# Sequence changes in a minibinder against GlcNAc-PI de-N-acetylase

The target is a bacterial GlcNAc-PI de-N-acetylase.

Target sequence: MESNVELFVDWDAPRKILIFLAHPDDPEFFCGASIAYWCARGHEVVYCLFTKGDKGVNGRVIPPETLKQIREEEQRNAASLLGVRRVRFLDYPDGYLLPSLEARRDAVRIIRQERPDVIVTCDPLNYFPGPNRINHPDHRAAGQIVLDAVFPAAGNPLFFPELIANEGLEPHEVKEVWFSLTRQPNVRLDVTAFWEQKITALRAHRSQIEDMADLEARLRARLAPDSTPEHPRYEEYFYRVVW

Starting binder sequence: GDEELEELRRFMREAFEEYLEENPDDDFSRDELYAFFLKAFGAFLKDHDPDRAYDAYRRFMRNDAEDLIEELASRR

Computed backbone of the complex, before any changes:
């Protein structure tokens, strides 16, 4: 039953979608074609990232404060190419994100401020996203923090009451949470028409990509199972929770 | 606030007309046309206030894009 992966086409009304992930470039890598797909249908997409990616290394070490500035600009450029106006950053240190109460409170603050209908984050249970690959600890932590912020906290005024009392941030109930980078997908999007836009947005992350031609080749090789040489197809997959 | 939306409508029509003229025999899907509008918006954005432009774009895609596709695609 959970192995049945439904084709998502669209919602019945405009949605506000919060992409809530750990690091610059995560939105483009995990769901960049889906983001373009949603923006092209008139939905509003906003990013929030827990870190500014200050530990990213590509052939050399860049001082962390300088790297934060570079990666913030790259992220805003990449997001714009997918149709995303708004990118927010928290300032947790890259590599050290923990599912702490502090981080959960910050996530609840973001959710109550942005009031999204839908949140997309990373599956906190996926330790091994592919052969010989370990999922970054911050990816898993971000998914855990966001999950716990959505339920039970963001919609319940008894959680983090100081956000209401001191900041006027009223409770907000999110309608759906989607988990990218999952081994248990239940929904897929046909993003064939948006795959080149995803690749274009990834090029904006120049500080993190040593060999862009190699990356593009690997991405173009990620064909959906029913692709043919005449009709290459691309999909992105999520675990979708709706209540 | 509707001036930006009217400018975007005109821009998208002109861009789409040019696209169809450059691709007279193309067989494109609805999603390919939506991807086209997203790219065209990138050009529009360069010359306009971002907050107003993004609002206009979302309104255009929700309310206008399908009608424009049907109008111009049916005429070729």
């Amino acid at each position: 039953m959970e192995s049945n992966v439904e084709l998502f086409v669209d919602w019945d009304a405009p949605r506000k979608i919060l992409i809530f992930l750990a690091h610059p470039d995560d939105p483009e890598f995990f769901c960049g074609a889906s983001i373009a797909y949603w923006c092209a249908r008139g939905h509003e997409v906003v990013y929030c990232l827990f870190t500014k990616g200050d530990k990213g290394v590509n052939g050399r070490v860049i001082p962390p404060e300088t790297l934060k500035q570079i990666r913030e600009e790259e992220q805003r450029n990449a997001a714009s190419l997918l149709g995303v106006r708004r990118v927010r950053f928290l300032d947790y240190p890259d590599g050290y994100l923990l599912p702490s109460l502090e981080a959960r409170r910050d996530a609840v603050r973001i959710i109550r401020q942005e009031r999204p209908d839908v949140i997309v984050t990373c599956d906190p249970l996926n330790y091994f996203p592919g052969p010989n690959r370990i999922n970054h600890p911050d990816h898993r932590a971000a998914g855990q923090i966001v999950l716990d912020a959505v339920f039970p906290a963001a919609g319940n005024p008894l959680f983090f009451p100081e956000l209401i009392a001191n900041e006027g941030l009223e409770p907000h109930e999110v309608k759906e949470v989607w988990f990218s980078l999952t081994r248990q997908p239940n929904v897929r999007l046909d993003v064939t028409a948006f795959w080149e836009q995803k690749i274009t947005a990834l090029r904006a992350h120049r500080s993190q990509i040593e060999d862009m031609a190699d990356l593009e080749a690997r991405l173009r090789a990620r064909l959906a199972p029913d692709s043919t040489p005449e009709h290459p197809r691309y999909e992105e997959y999520f675990y979708r929770v709706v209540w | 606030g509707d001036e930006e939306l009217e400018e975007l409508r005109r821009f998208m029509r002109e861009a789409f007309e040019e696209y169809l003229e450059e691709n007279p025999d193309d067989d494109f899907s609805r999603d390919e046309l939506y991807a086209f509008f997203l790219k065209a918006f990138g050009a529009f954005l360069k010359d306009h206030d971002p907050d107003r432009a993004y609002d206009a774009y979302r309104r255009f895609m929700r309310n206008d894009a399908e009608d424009l596709i049907e109008e111009l695609a049916s005429r070729r």

All structures and binding outcomes here come from computational prediction, and none has been measured experimentally.

## 1. D31L

The first change replaces Asp31 in the binder's second helix, which forms a salt bridge with target Arg41 and rests against target Phe194. D31L is predicted to be deleterious, so the starting design remains the baseline. Leu31 touches target Tyr37 and Phe194, and binder Ala35 gains contact with target Ala193, but this nonpolar packing apparently does not make up for the lost charge pair.

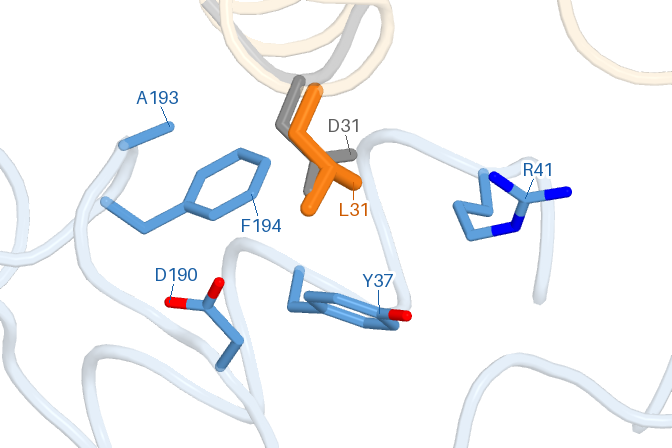
D31L beside target Tyr37, Arg41 and Phe194, with the old side chain in gray, the new one in orange and target residues in blue. Throughout, dashed lines are the polar contacts of just the one model drawn; the discussion ignores those that don't recur across predictions.

## 2. D31Y and Y57F

This round replaces binder Asp31, the partner of target Arg41, with tyrosine, and binder Tyr57, which grazes target Cys39 and Ala40 from the third helix, with phenylalanine. The result is a large predicted loss, and the pair is dropped. The variant cannot be placed reliably on the target. Losing the salt bridge may contribute, but this round cannot separate the two changes.

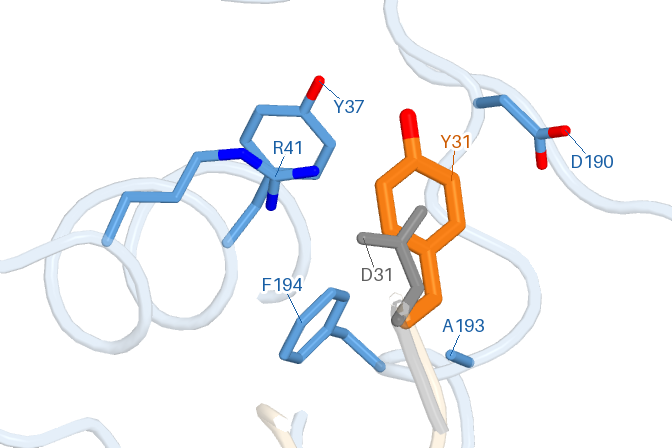
D31Y overlaid on the baseline pose, near target Tyr37, Arg41 and Phe194.

## 3. K39S

Lys39, in the binder's second helix, makes only marginal contact with target Gln197. Shortening it to serine is predicted to be beneficial, and K39S enters the baseline. Ser39 has no stable target contact, but binder Leu38 and Tyr57 now both lie against target Ala40. The benefit therefore seems indirect: removing a long, charged side chain may let the helices settle more closely.

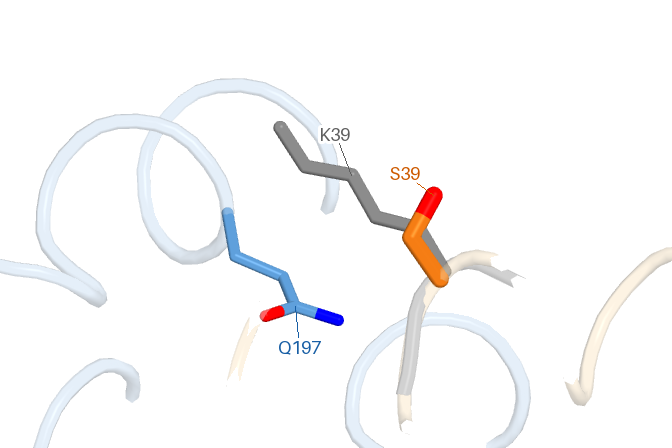
K39S shown with target Gln197.

## 4. Y54H

Tyr54, in the binder's third helix, hydrogen-bonds to target Ser80 and lies along target Gly83, Val84 and Arg85. Y54H is predicted to be neutral and is not adopted. His54 keeps only the Arg85 contact. Binder Leu38 reaches target Cys39, while binder Pro50 and Met61 lose touch with target Arg85 and Ala40, respectively, and binder Arg58 approaches the like-charged Arg85. A smaller ring seems adequate, although the contacts do not explain why these losses cost so little.

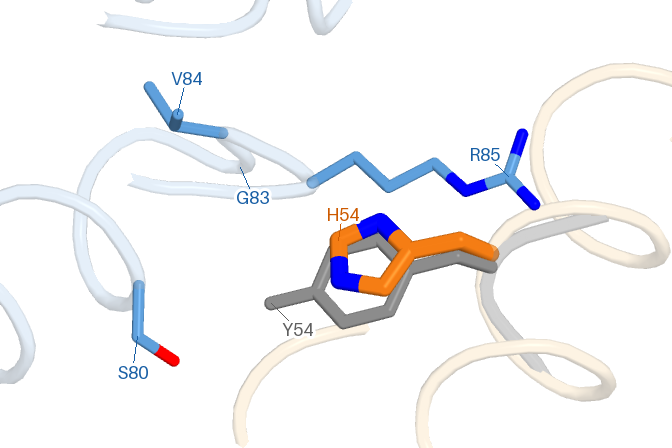
Y54H beside target Ser80, Gly83, Val84 and Arg85.

## 5. Y57F

Y57F, now made alone, removes the hydroxyl from binder Tyr57, which rests on target Ala40 in the baseline. A predicted gain follows, and the change is carried forward. Phe57 only brushes target Cys39; binder Arg58 adds contact with target His43, and binder Leu38 loses its contact with target Ala40. These shifts offer no clear explanation, though a purely nonpolar ring may suit the position because it has no hydroxyl to strip of water.

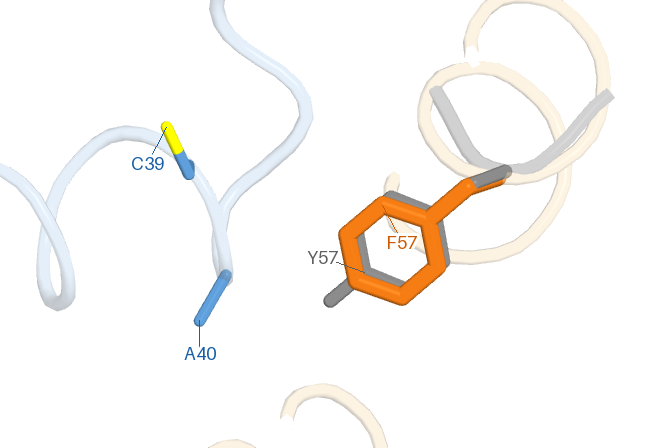
Y57F next to target Cys39 and Ala40.

## 6. D31Y and E32D

Two neighbors in the binder's second helix change together: Asp31, which engages target Arg41 and Phe194, and Glu32, which skims target Ala193. The combination is predicted to be strongly deleterious and is set aside. No dependable binding geometry emerges. D31Y is the likelier cause, since it also appears in round 2 and trades a small anion for a bulky neutral ring, but neither round isolates it.

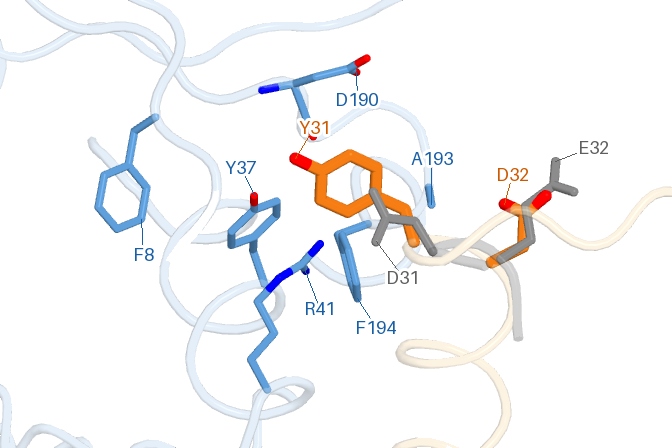
D31Y and E32D superposed on the baseline pose, with target Arg41, Ala193 and Phe194.

## 7. M61L and R62L

In the binder's third helix, Met61 sits against target Ala40. Its neighbor Arg62 forms a salt bridge with target Asp10, touches target Pro14 and Gly42, and hydrogen-bonds to the backbone of target Arg41. Changing both to leucine gives a large predicted loss, and the baseline stands. The modelled complex is too uncertain for contacts to be read. Leucine cannot supply arginine's polar interactions and is branched where methionine is straight, so either change could be responsible.

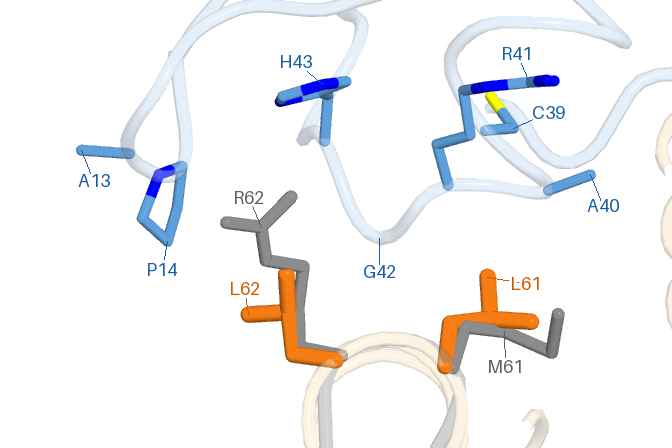
M61L and R62L overlaid on the baseline pose, near target Pro14, Ala40, Arg41 and Gly42.

## 8. M61F

Here binder Met61 alone changes, putting phenylalanine at the position that contacts target Ala40. M61F is predicted to be strongly deleterious and is not kept. The binder has no well-defined position on the target. Hydrophobicity alone seems insufficient here, and a rigid ring may not fit a space that a flexible methionine can occupy.

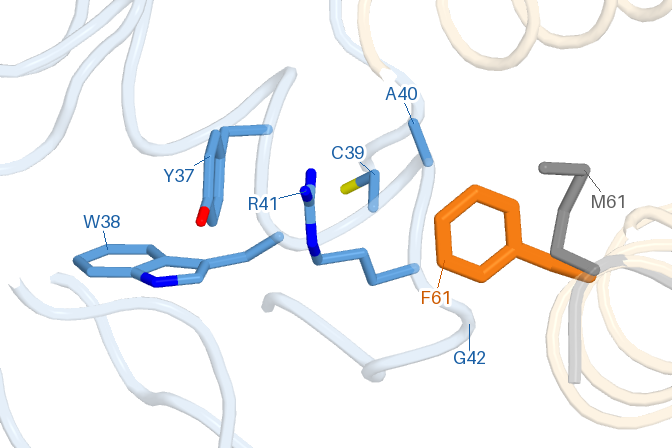
M61F laid onto the baseline pose, beside target Cys39, Ala40 and Arg41.

## 9. Y54R

Arginine replaces binder Tyr54, which hydrogen-bonds to target Ser80 and covers the target loop from Gly83 to Arg85. The predicted loss is large, and the baseline is unchanged. No trustworthy arrangement of the complex results. Histidine gives up the Ser80 bond without a net penalty in round 4, so the likelier problems are the missing ring and a positive charge next to target Arg85.

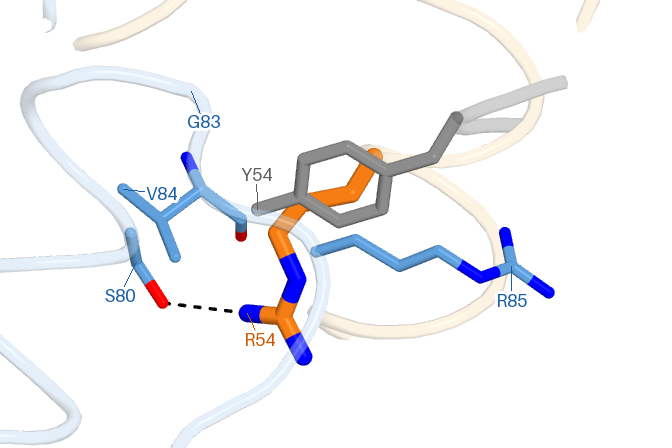
Y54R with target Ser80, Gly83, Val84 and Arg85.

## 10. R62V

Binder Arg62 pairs with target Asp10 and also contacts target Pro14, Gly42 and the Arg41 backbone. Valine in its place is predicted to be strongly deleterious, so arginine stays. The variant's placement is uncertain, plausibly because a short nonpolar side chain can neither reach these partners nor donate hydrogen bonds. Replacing Arg62 can thus be costly even with binder Met61 intact.

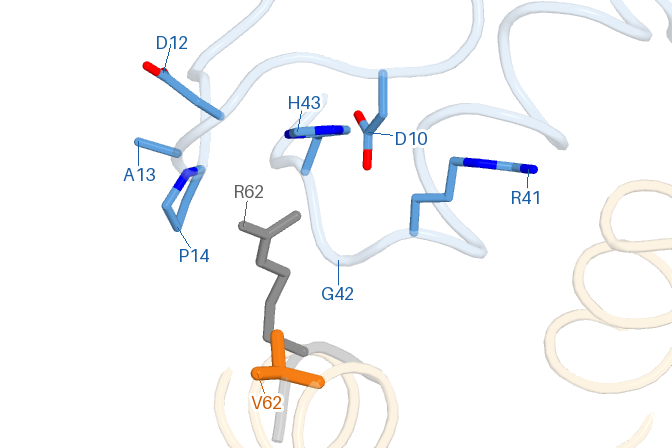
R62V superposed on the baseline pose, near target Asp10, Pro14, Arg41 and Gly42.

## 11. F57D

Binder Phe57, in only light contact with target Cys39, becomes aspartate. This brings a large predicted loss and is discarded. The prediction does not settle on a binding mode. So faint a contact hardly accounts for the result; the ring may support the binder's own packing, or a carboxylate may be poorly solvated in this spot.

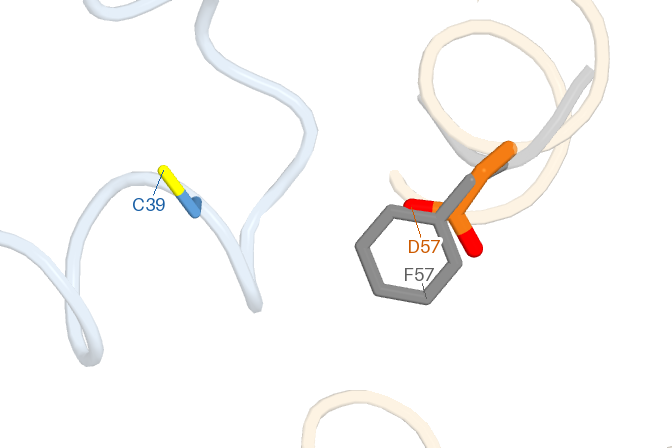
F57D overlaid on the baseline pose, with target Cys39.

## 12. M61Q

M61Q puts glutamine at the binder position where methionine meets target Ala40. It is predicted to be strongly deleterious, and Met61 is retained. The variant lacks a reliable docked structure. Glutamine is similar in length but polar, so this result and round 8 together suggest that the site needs both nonpolar character and an adaptable shape.

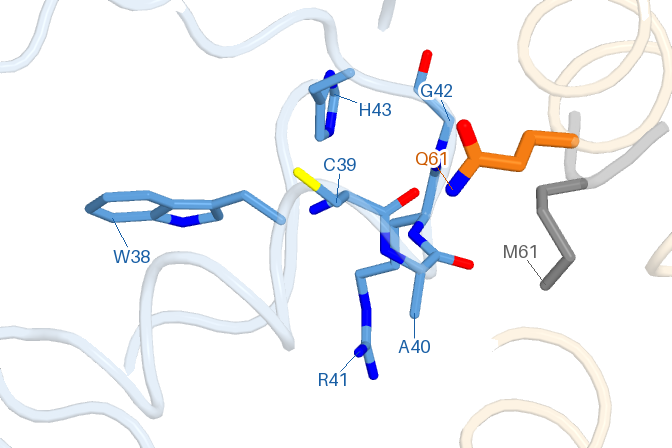
M61Q laid onto the baseline pose, beside target Cys39, Ala40 and Gly42.

## 13. Y34F

Tyr34, in the binder's second helix, lies against target Arg41, and Y34F removes only its hydroxyl. The outcome is a large predicted loss, leaving the baseline as it is. No new contacts can be assigned with confidence. The baseline shows no hydrogen bond from this hydroxyl to the target, so the contacts leave the sensitivity unexplained.

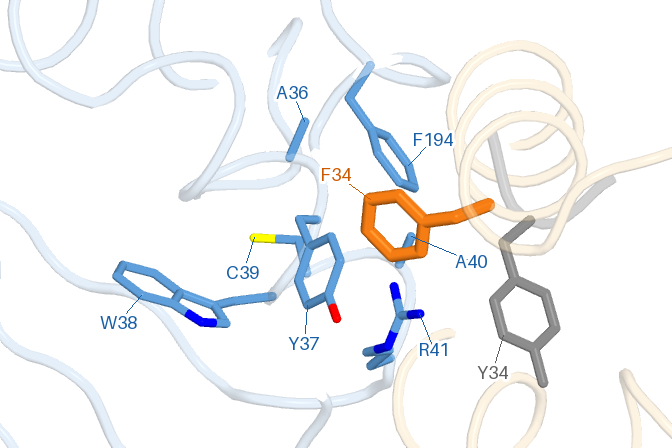
Y34F superposed on the baseline pose, near target Tyr37, Arg41 and Phe194.

## 14. Y54H and E66D

This round combines two changes in the binder's third helix. Tyr54 contacts target Ser80, Gly83, Val84 and Arg85, whereas Glu66 has no lasting contact with the target. Together, Y54H and E66D are predicted to be beneficial, and both join the baseline. His54 rests against target Arg85, and Asp66 has no consistent target partner. Y54H alone is neutral in round 4, but that design still carries Tyr57. The gain could therefore reflect E66D, histidine in its new context or the combination, and the contacts do not distinguish these.

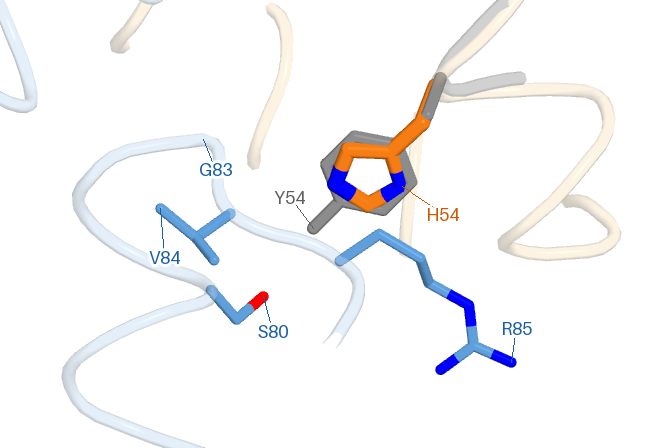
Y54H shown with target Ser80, Gly83, Val84 and Arg85.

## 15. R58T

Arg58 extends from the binder's third helix across target Gly42, His43 and Glu44. R58T is predicted to be neutral, and the baseline keeps arginine. Thr58 touches only Gly42. Target Arg85 gains a backbone hydrogen bond with binder Asp51 and a salt bridge with binder Asp55, while binder Leu38 and Pro50 lose contact with target Gln197 and Arg85, respectively. The new polar interactions may offset the reduced packing.

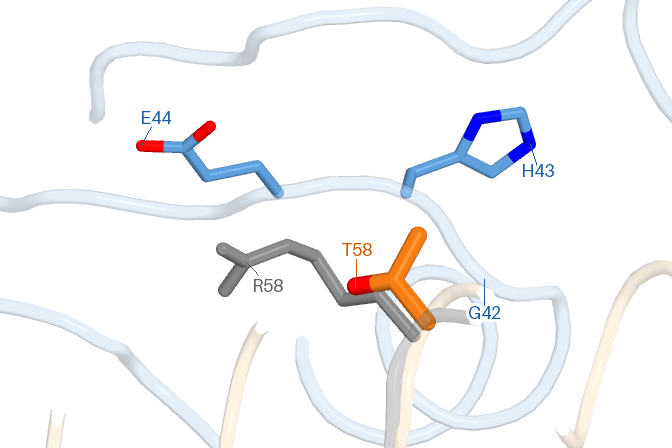
R58T beside target Gly42, His43 and Glu44.

## 16. F57Y

F57Y restores the hydroxyl to binder Phe57, which just grazes target Cys39. The reversal is predicted to be deleterious and is not adopted. Tyr57 makes only glancing contact with target Cys39 and Ala40. Binder Met61 loses its hold on target Ala40, binder Pro50 parts from target Arg85, and binder Arg58 moves close to that same positive residue. In agreement with round 5, the hydroxyl appears unfavorable, perhaps because it disturbs neighboring packing.

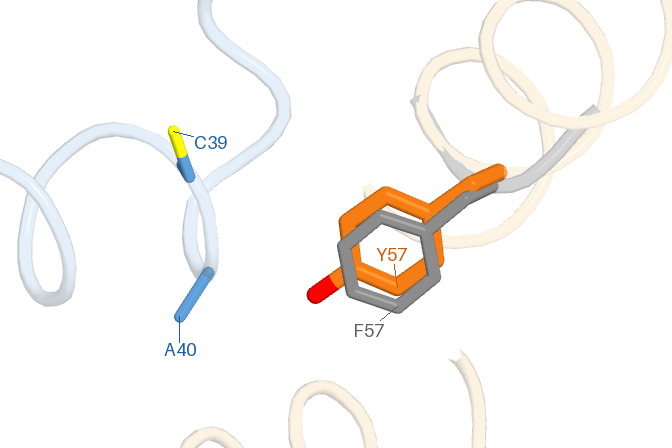
F57Y next to target Cys39 and Ala40.

## The best design and what the target favors

The best design is the baseline set in round 14, carrying K39S, Y54H, Y57F and E66D. It shows a large predicted gain over the start, and its interface is modelled with confidence.

Final binder sequence: GDEELEELRRFMREAFEEYLEENPDDDFSRDELYAFFLSAFGAFLKDHDPDRAHDAFRRFMRNDADDLIEELASRR

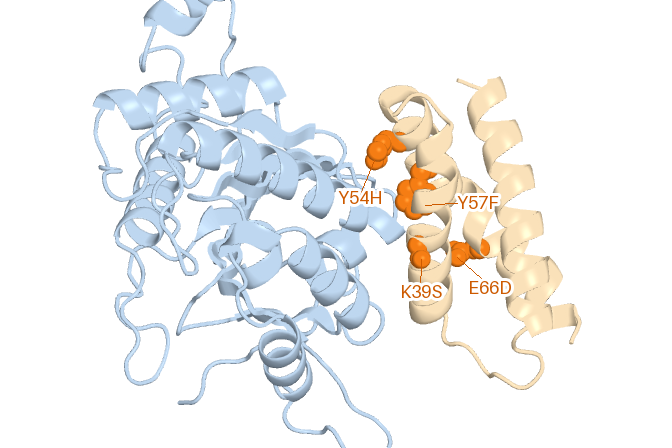
The whole final complex, with the target in pale blue, the binder in pale orange and side chains that differ from the start as orange spheres.

On the binder's second helix, the predictions favor an acidic Asp31 paired with target Arg41, and Tyr34, hydroxyl included, lying against the same arginine. Binder Ala35 and Leu38, which are not varied, add nonpolar contact with target Phe194 and with target Ala36 and Leu82, respectively. At binder position 39, a small serine is preferred to lysine.

On the third helix, they favor a flexible, nonpolar Met61 against target Ala40 and a long, hydrogen-bonding Arg62 reaching target Pro14 and the Gly42 backbone. Binder position 54 suits a ring, histidine or tyrosine, beside target Arg85, which also pairs with binder Asp51. Phenylalanine fares best of the residues tried at binder position 57, and position 58 tolerates threonine. Binder Asp66 is supported only in combination with His54.

The predictions argue against removing the binder's charge at position 31 or 62, dropping the hydroxyl at 34, and placing arginine at 54, aspartate at 57, or a rigid ring or polar amide at 61.